Changing a minibinder against a DUF4325 domain-containing protein

Our target was a DUF4325 domain-containing protein from Gammaproteobacteria.

The target sequence, possibly one domain of the protein: MKIIVEEVVGSNAISMQSGRNLYEKIHAPLIASEHVELDFSGVELFASPFFNASIGLLLQDIKLENLQRDMNIINLSTFGRQLLNLVIENAIKYYAMDAASDANLNEIIKNSDD

The starting minibinder: MDEEVERVIRILREELGFSEEKAIEFAMYGPVLADAYPEEHRRMREALARRMGPEVARFYGMPPPR

Predicted starting complex, target first:
């Protein structure tokens, strides 16, 4: 599947909401282990809220190694790639804290299951 | 510029006293700035959570792990 990002979010990929719009198109395919190609042709501006809400959020329930296998990004500028790498690095750390929180919830559920 | 982003910038300028350039930088790159400017980053997260809710604060400020 190929996504022309400008058609989804316009030329300015900066807001949280624009990031959610992209996330909503790619999350289900990636959960199903389908290949997704993101083409950033025509996108002129990038910001952390956009990448946090679109790609960083995927790391909440998709492993990095699976994203690296299934997601391909083309026509993203050098600056955009640098920003995205920082976003991914931060999201890995952030969602590791959330994974610990989920483990605590699962422990509580197990104790009350019986 | 997106109305959501303009509102974030306005909050940073008006409530935190940031210059326009500083407000834009934090709105666009807030999480990247957390280590270098931890107090400003915290003030931004707290103001955005109060004014625009916890999701905006999360994605504009996404804090590093403790």
């Amino acid at each position: 599947m190929k996504i022309i990002v400008e058609e989804v979010v316009g030329s300015n990929a900066i807001s949280m909401q624009s990031g959610r719009n992209l996330y909503e198109k790619i999350h289900a395919p990636l959960i199903a282990s389908e290949h997704v190609e993101l083409d950033f042709s025509g996108v002129e501006l990038f910001a952390s809220p956009f990448f946090n809400a679109s790609i960083g959020l995927l790391l909440q329930d998709i492993k990095l190694e699976n994203l690296q296998r299934d997601m391909n990004i083309i026509n993203l500028s050098t600056f955009g790639r640098q920003l995205l790498n920082l976003v991914i690095e931060n999201a890995i750390k952030y969602y590791a804290m959330d994974a610990a929180s989920d483990a605590n919830l699962n422990e509580i559920i197990k104790n009350s299951d019986d | 510029m997106d109305e959501e982003v303009e509102r974030v910038i306005r909050i940073l300028r008006e409530e935190l006293g940031f210059s326009e350039e500083k407000a834009i930088e934090f709105a666009m790159y807030g999480p990247v700035l957390a280590d270098a400017y931890p107090e400003e980053h915290r003030r931004m997260r707290e103001a955005l959570a109060r004014r625009m809710g916890p999701e905006v604060a999360r994605f504009y400020g996404m804090p590093p792990p403790r």

All structures and outcomes here were computed, with no experimental affinity measurements behind them.

The first mutant carried P54E and V56A, both in the binder's fourth helix, and was a better predicted binder than the start. Position 54 had no steady target contact either way, and the smaller A56 still rested on target M16. Binder M62 gained contact with target A91, while binder R58 let go of target Q60 and Y95. These shifts offered no clear explanation. This mutant became the template, meaning the best design so far, on which further changes were made.

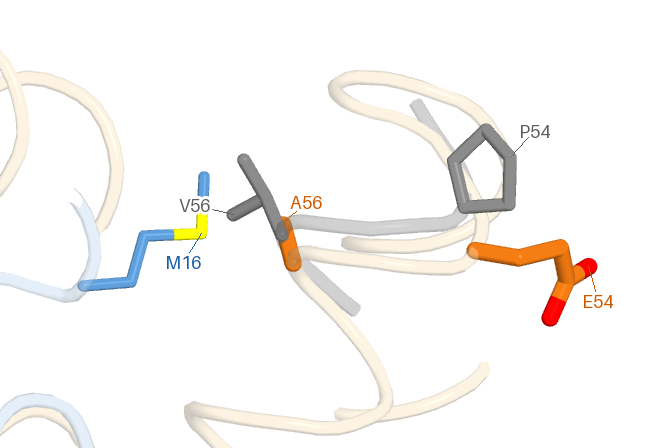
V56A and P54E with target M16, old side chains in gray, new ones in orange and target residues in blue. Only one of the repeated predictions is pictured each time, with dashes for its possible hydrogen bonds; the discussion ignores those that don't recur across predictions.

Next came E4L and P63F, which were predicted to destabilize the complex greatly. No reliable pose emerged. In the template, P63 had no steady contact, but E4, in the first helix, hydrogen-bonded to the backbone of target M16 and Q17. A leucine side chain cannot do that, which may explain the loss.

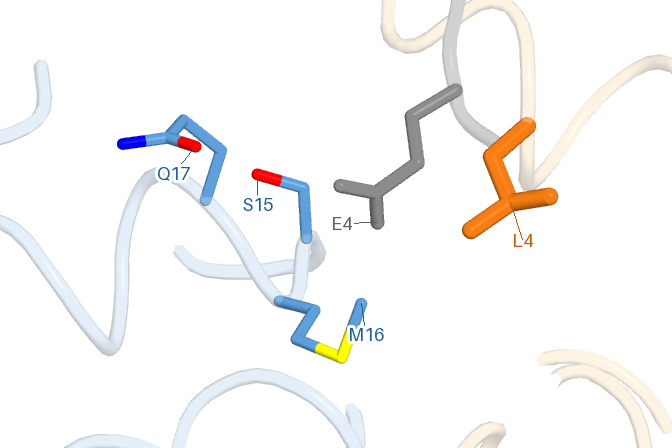
E4L with target S15, M16 and Q17.

In the second helix, Y29N with V32L was computed to be unfavorable. L32 kept valine's contact with target L86. Y29, however, had packed against target F79 and L83 and hydrogen-bonded to the backbone of target F46, whereas asparagine only grazed target S48. The small polar residue probably left that hydrophobic patch uncovered.

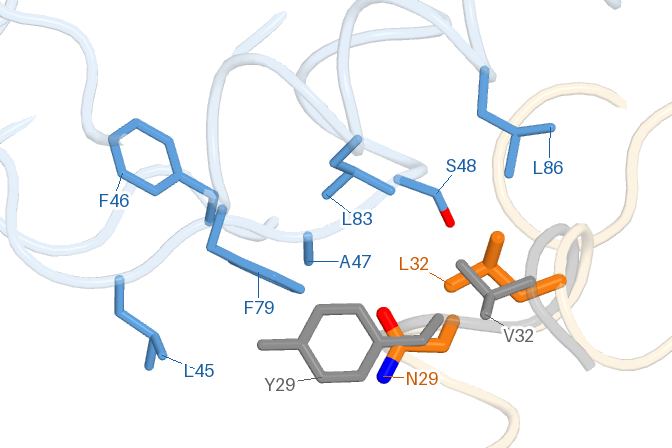
Y29N and V32L with target F46, S48, F79, L83 and L86.

Pairing E4Q with M28L gave a much poorer predicted binder. L28 kept methionine's contacts with target A47 and S48 and added target I14. Q4 still touched target M16 but lost both hydrogen bonds to the target backbone. Glutamine is about the size of glutamate, so this hinted that the charged carboxylate mattered.

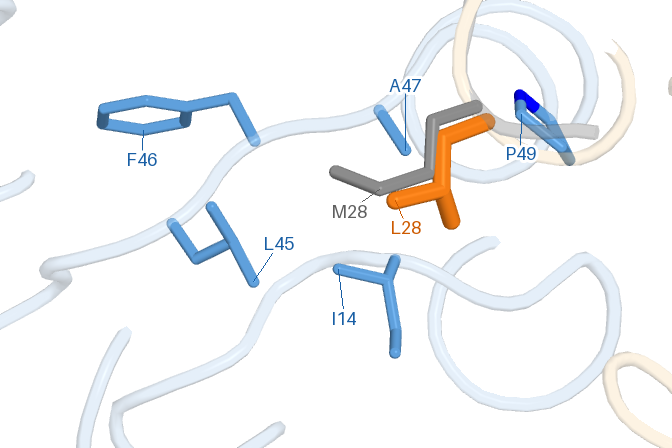
M28L with target I14, F46 and A47.

The mutant with A49R and M62P was expected to be a weaker binder. Position 49, in the third helix, made no steady contact before or after. M62, in the binder's tail, had lain against target N52, A91, Y94 and Y95, while proline merely brushed target N90. Proline presumably lacked the reach, although binder P64 picked up target Y94.

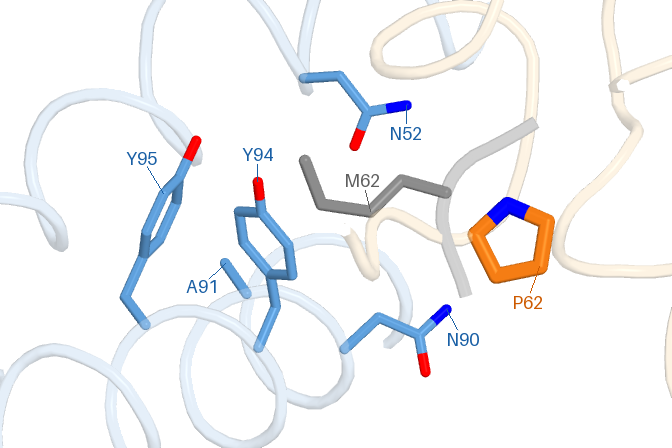
M62P with target N52, N90, A91, Y94 and Y95.

E4S together with Y29F was computed to be strongly unfavorable. Serine made only glancing contact with target S15, giving up glutamate's hydrogen bonds. F29 stayed against target F79 and L83 but lost the bond to the backbone of target F46. Both changes removed hydrogen bonds, so this mutant alone could not tell us which mattered.

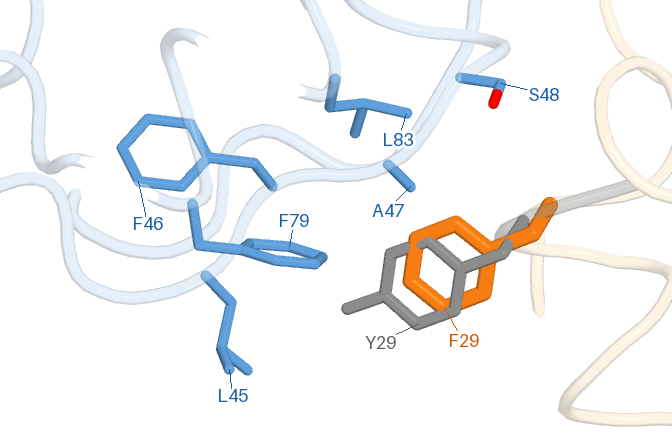
Y29F with target F46, F79 and L83.

Changing two neighbors, F59Y and Y60Q, was predicted to destabilize the complex severely. The mutant could not be placed with confidence. In the template, F59 sat among target M16, N52, A53 and L57, and Y60 lay against target M16 and P49. Adding a hydroxyl to one ring or removing the other could have disrupted this largely nonpolar packing.

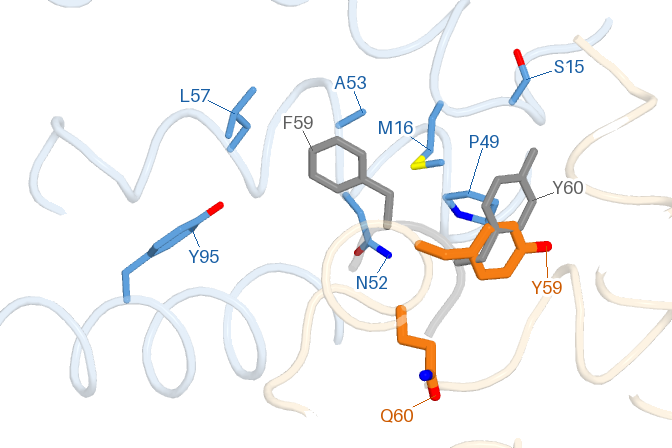
F59Y and Y60Q with target M16, P49, N52, A53 and L57.

With Y29D and Y60K, we had a far poorer predicted binder. Its position on the target was uncertain. Both tyrosines had covered hydrophobic target surface, one at F79 and L83, the other at M16 and P49. Charged groups are costly to remove from water, so they were probably ill suited to these patches.

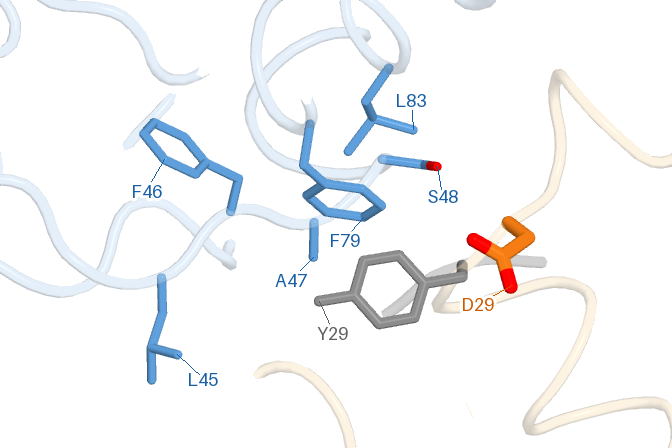
Y29D with target F46, F79 and L83.

M28L and D35E, both in the second helix, were predicted to stabilize the complex. Leucine preserved the packing against target A47 and the backbone hydrogen bonds to target S48, while position 35 remained without a steady partner. Binder P31 gained target L86, and binder M62 lost target A91. The source of the benefit was unclear, but leucine's acceptance here pointed to E4Q as the earlier liability. Both changes joined the template.

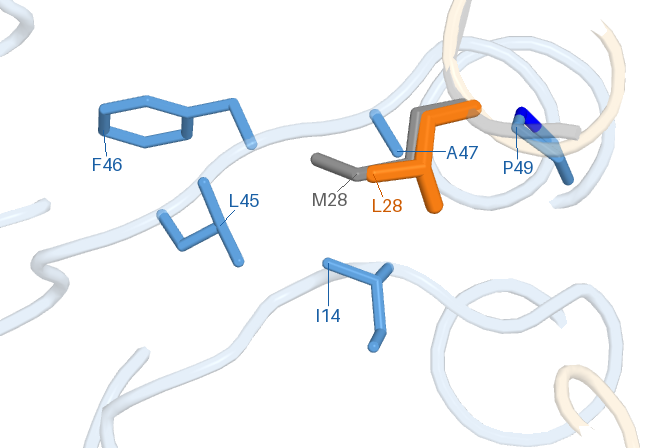
M28L with target I14, A47 and P49.

Then A56V, restoring the original valine, came with M62F, and the pair was computed to be unfavorable. V56 still touched target M16. F62 kept target N52 and Y94 and added N90, A91 and Y95, while binder R58 traded packing against target Y94 for hydrogen bonds to target Q60 and Y95. Notice that the contacts grew, so they did not explain the outcome.

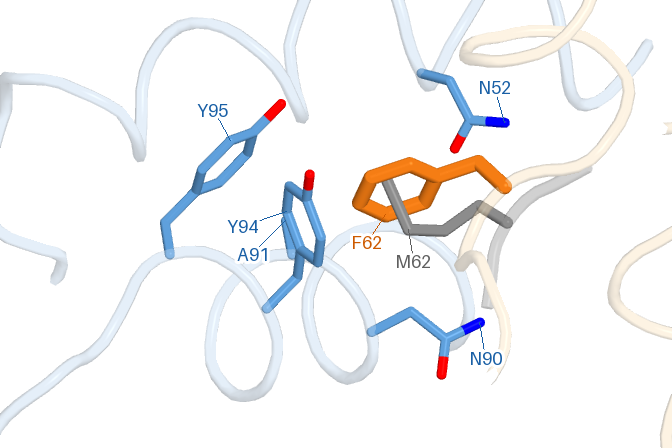
M62F with target N52, N90, A91, Y94 and Y95.

A mutant combining P31M and F59Q was expected to be a much weaker binder. M31 reached beyond proline's contacts to target V87 and N90. Q59 gained a hydrogen bond to the backbone of target A53 but lost target L57. A polar amide may have been a poor substitute for the ring, though the bulkier residue at 31 could also have contributed.

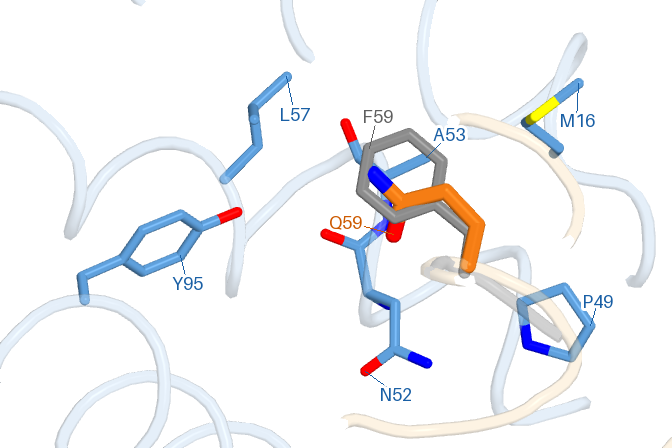
F59Q with target M16, N52, A53 and L57.

E20R with P64N yielded a better predicted binder. Binder position 20 had no steady target contact in either form. In the tail, P64 had leaned on target Y94, whereas asparagine only skimmed target K93. Binder M62 gained target N90, A91 and Y95, and binder P31 lost target L86. Perhaps a more flexible tail let methionine settle in, though neither change was tested alone. The template took on both.

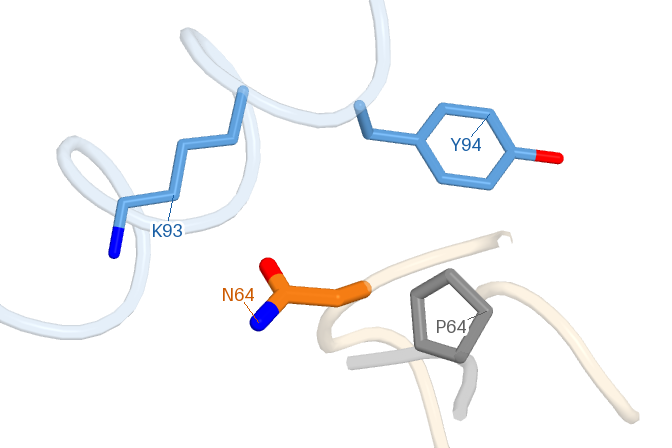
P64N with target K93 and Y94.

F59K plus M62Y was computed to be highly unfavorable. There was no dependable pose to inspect. Lysine put a charge where the template's ring had met target M16, A53 and L57, and tyrosine put a rigid ring where flexible methionine had fitted beside target Y94 and Y95. Either could have spoiled the fit.

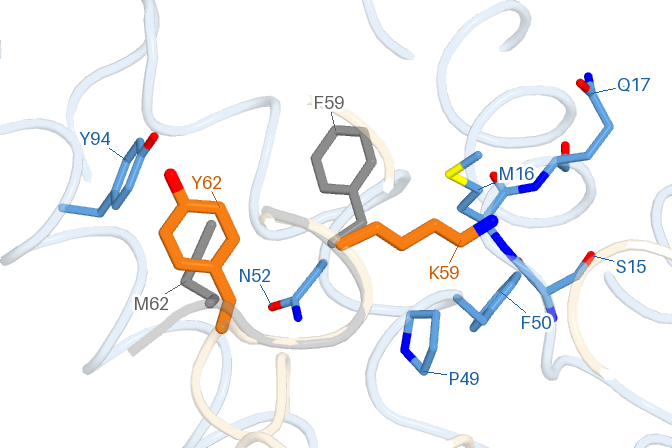
F59K and M62Y laid onto the template's pose, with target M16, P49, N52 and Y94.

The changes L28I and A56S were predicted to destabilize the complex substantially. I28 held on to target A47 and S48 but lost I14, and S56 still touched target M16. Elsewhere, binder D2 lost target I14, binder Y29 its bond to target F46, and binder M62 target A91. Isoleucine's branching near the backbone, or serine's polarity beside a methionine, may have been responsible.

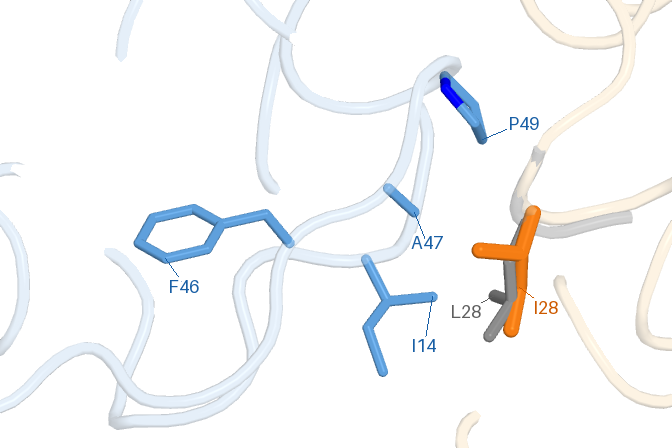
L28I with target I14, F46, A47 and P49.

E4S, this time with A27L, made a much poorer predicted binder. No convincing arrangement was found. A27 had scarcely touched target P49, and leucine may have crowded that spot. The simpler inference was that serine again fell short of the target backbone at M16 and Q17.

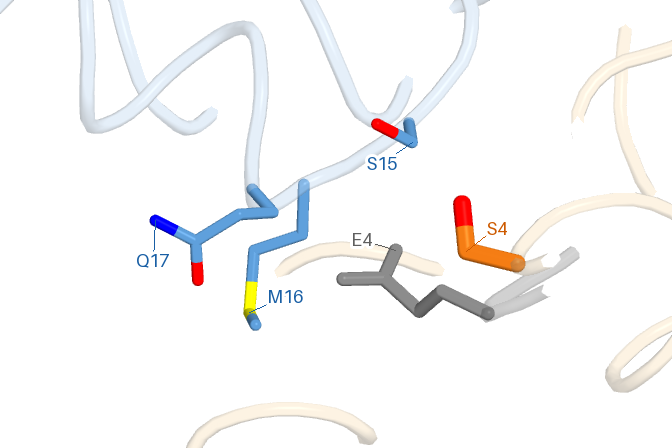
E4S with target S15, M16 and Q17.

The mutant carrying F59N and Y60T was expected to be a far weaker binder. It too lacked a trustworthy pose. Both aromatic rings around target M16 had given way to small polar side chains, which probably could not cover the nonpolar surface extending to target P49 and L57.

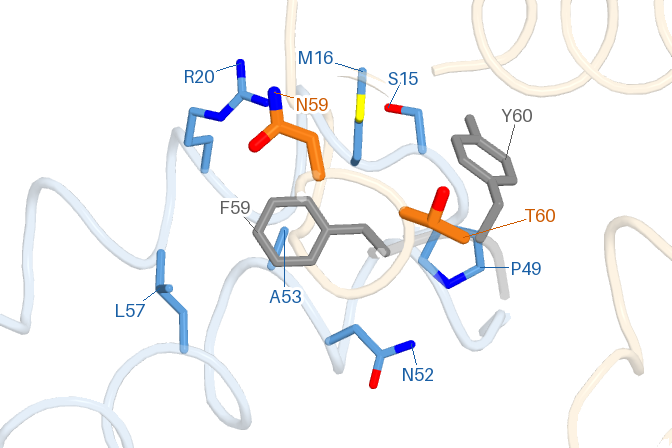
F59N and Y60T laid onto the template's pose, with target M16, P49, A53 and L57.

Y29F with V32T was computed to be roughly neutral, and the template stayed as it was. F29 kept target F79 and L83 without the hydrogen bond to target F46, and threonine, shaped much like valine, kept target L86. The tyrosine hydroxyl thus looked dispensable, suggesting that E4S had done the damage when paired with Y29F.

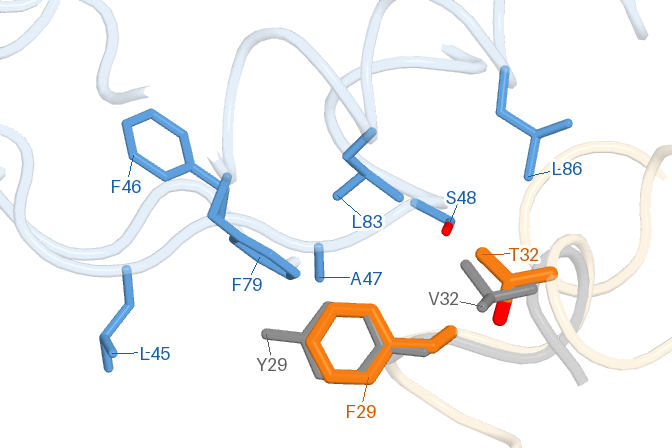
Y29F and V32T with target F46, F79, L83 and L86.

E55V and R58L left predicted binding about the same and were not carried forward. Valine gave up the salt bridge to target R20. Leucine kept target Y94 but lost the hydrogen bond to target Y95, and the binder's tail shifted some contacts. These polar links may have added little, since water competes well for such groups.

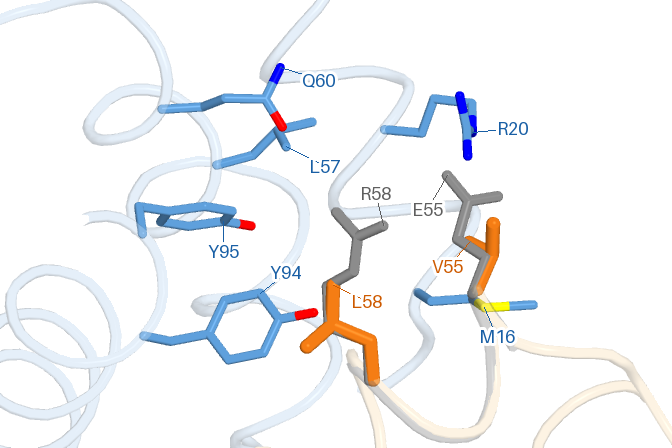
E55V and R58L with target M16, R20, Y94 and Y95.

P31Q with F59L was predicted to destabilize the complex markedly. Q31 added contact with target V87 and a hydrogen bond to target N52. L59 kept target M16, N52 and A53 but, like glutamine before it, missed L57, and binder M62 lost target N90, A91 and Y95. Hydrophobicity alone may not have sufficed at 59, although both mutants also replaced P31.

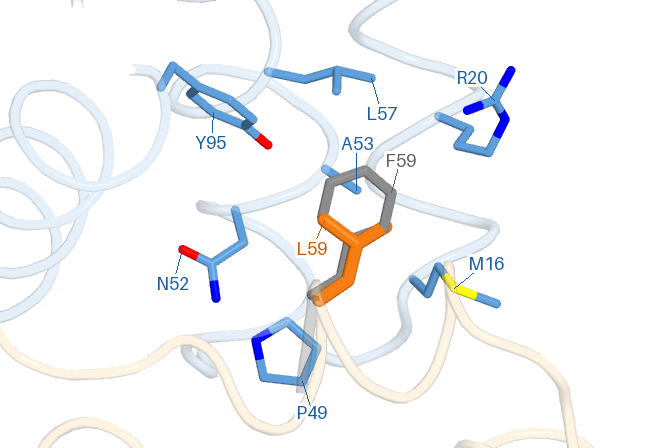
F59L with target M16, N52, A53 and L57.

The best design overall therefore carried E20R, M28L, D35E, P54E, V56A and P64N. It was a far better predicted binder than the start, with a confidently modelled interface.

Its sequence: MDEEVERVIRILREELGFSREKAIEFALYGPVLAEAYPEEHRRMREALARRMGEEAARFYGMPNPR

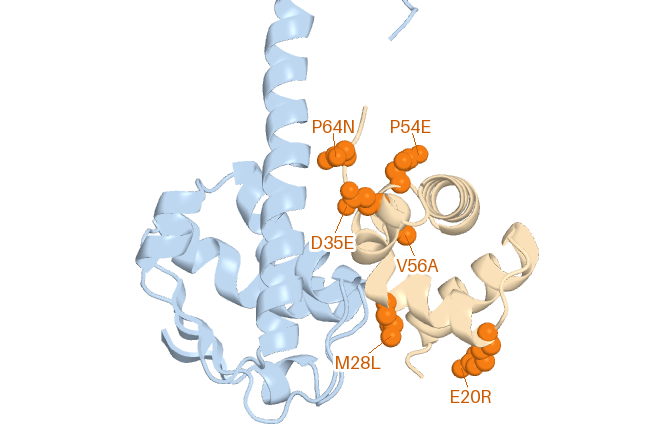
The whole final complex, with the target pale blue, the binder pale orange and the changed side chains as orange spheres.

So what did this target want? Changes always came in pairs, so the lessons for single positions remain inferences. The predictions favored glutamate at binder position 4, where a carboxylate can accept hydrogen bonds from the start of the target helix at M16 and Q17. They also favored the binder's aromatic F59 and Y60 around target M16, with F59 reaching target L57. Every mutant that replaced any of these three was a much poorer predicted binder.

Around them, the predictions favored leucine at binder position 28, its backbone bonded to target S48, proline at 31, and a ring at 29 over target F79 and L83. Alanine at 56 and flexible methionine at 62 completed the preferred set. The binder's Y29 hydroxyl and charges at 55 and 58 appeared optional, and position 32 tolerated threonine. The predictions argued against shortening or neutralizing binder E4, swapping the interface rings for small polar or charged side chains, and assuming that more contacts meant a more stable complex.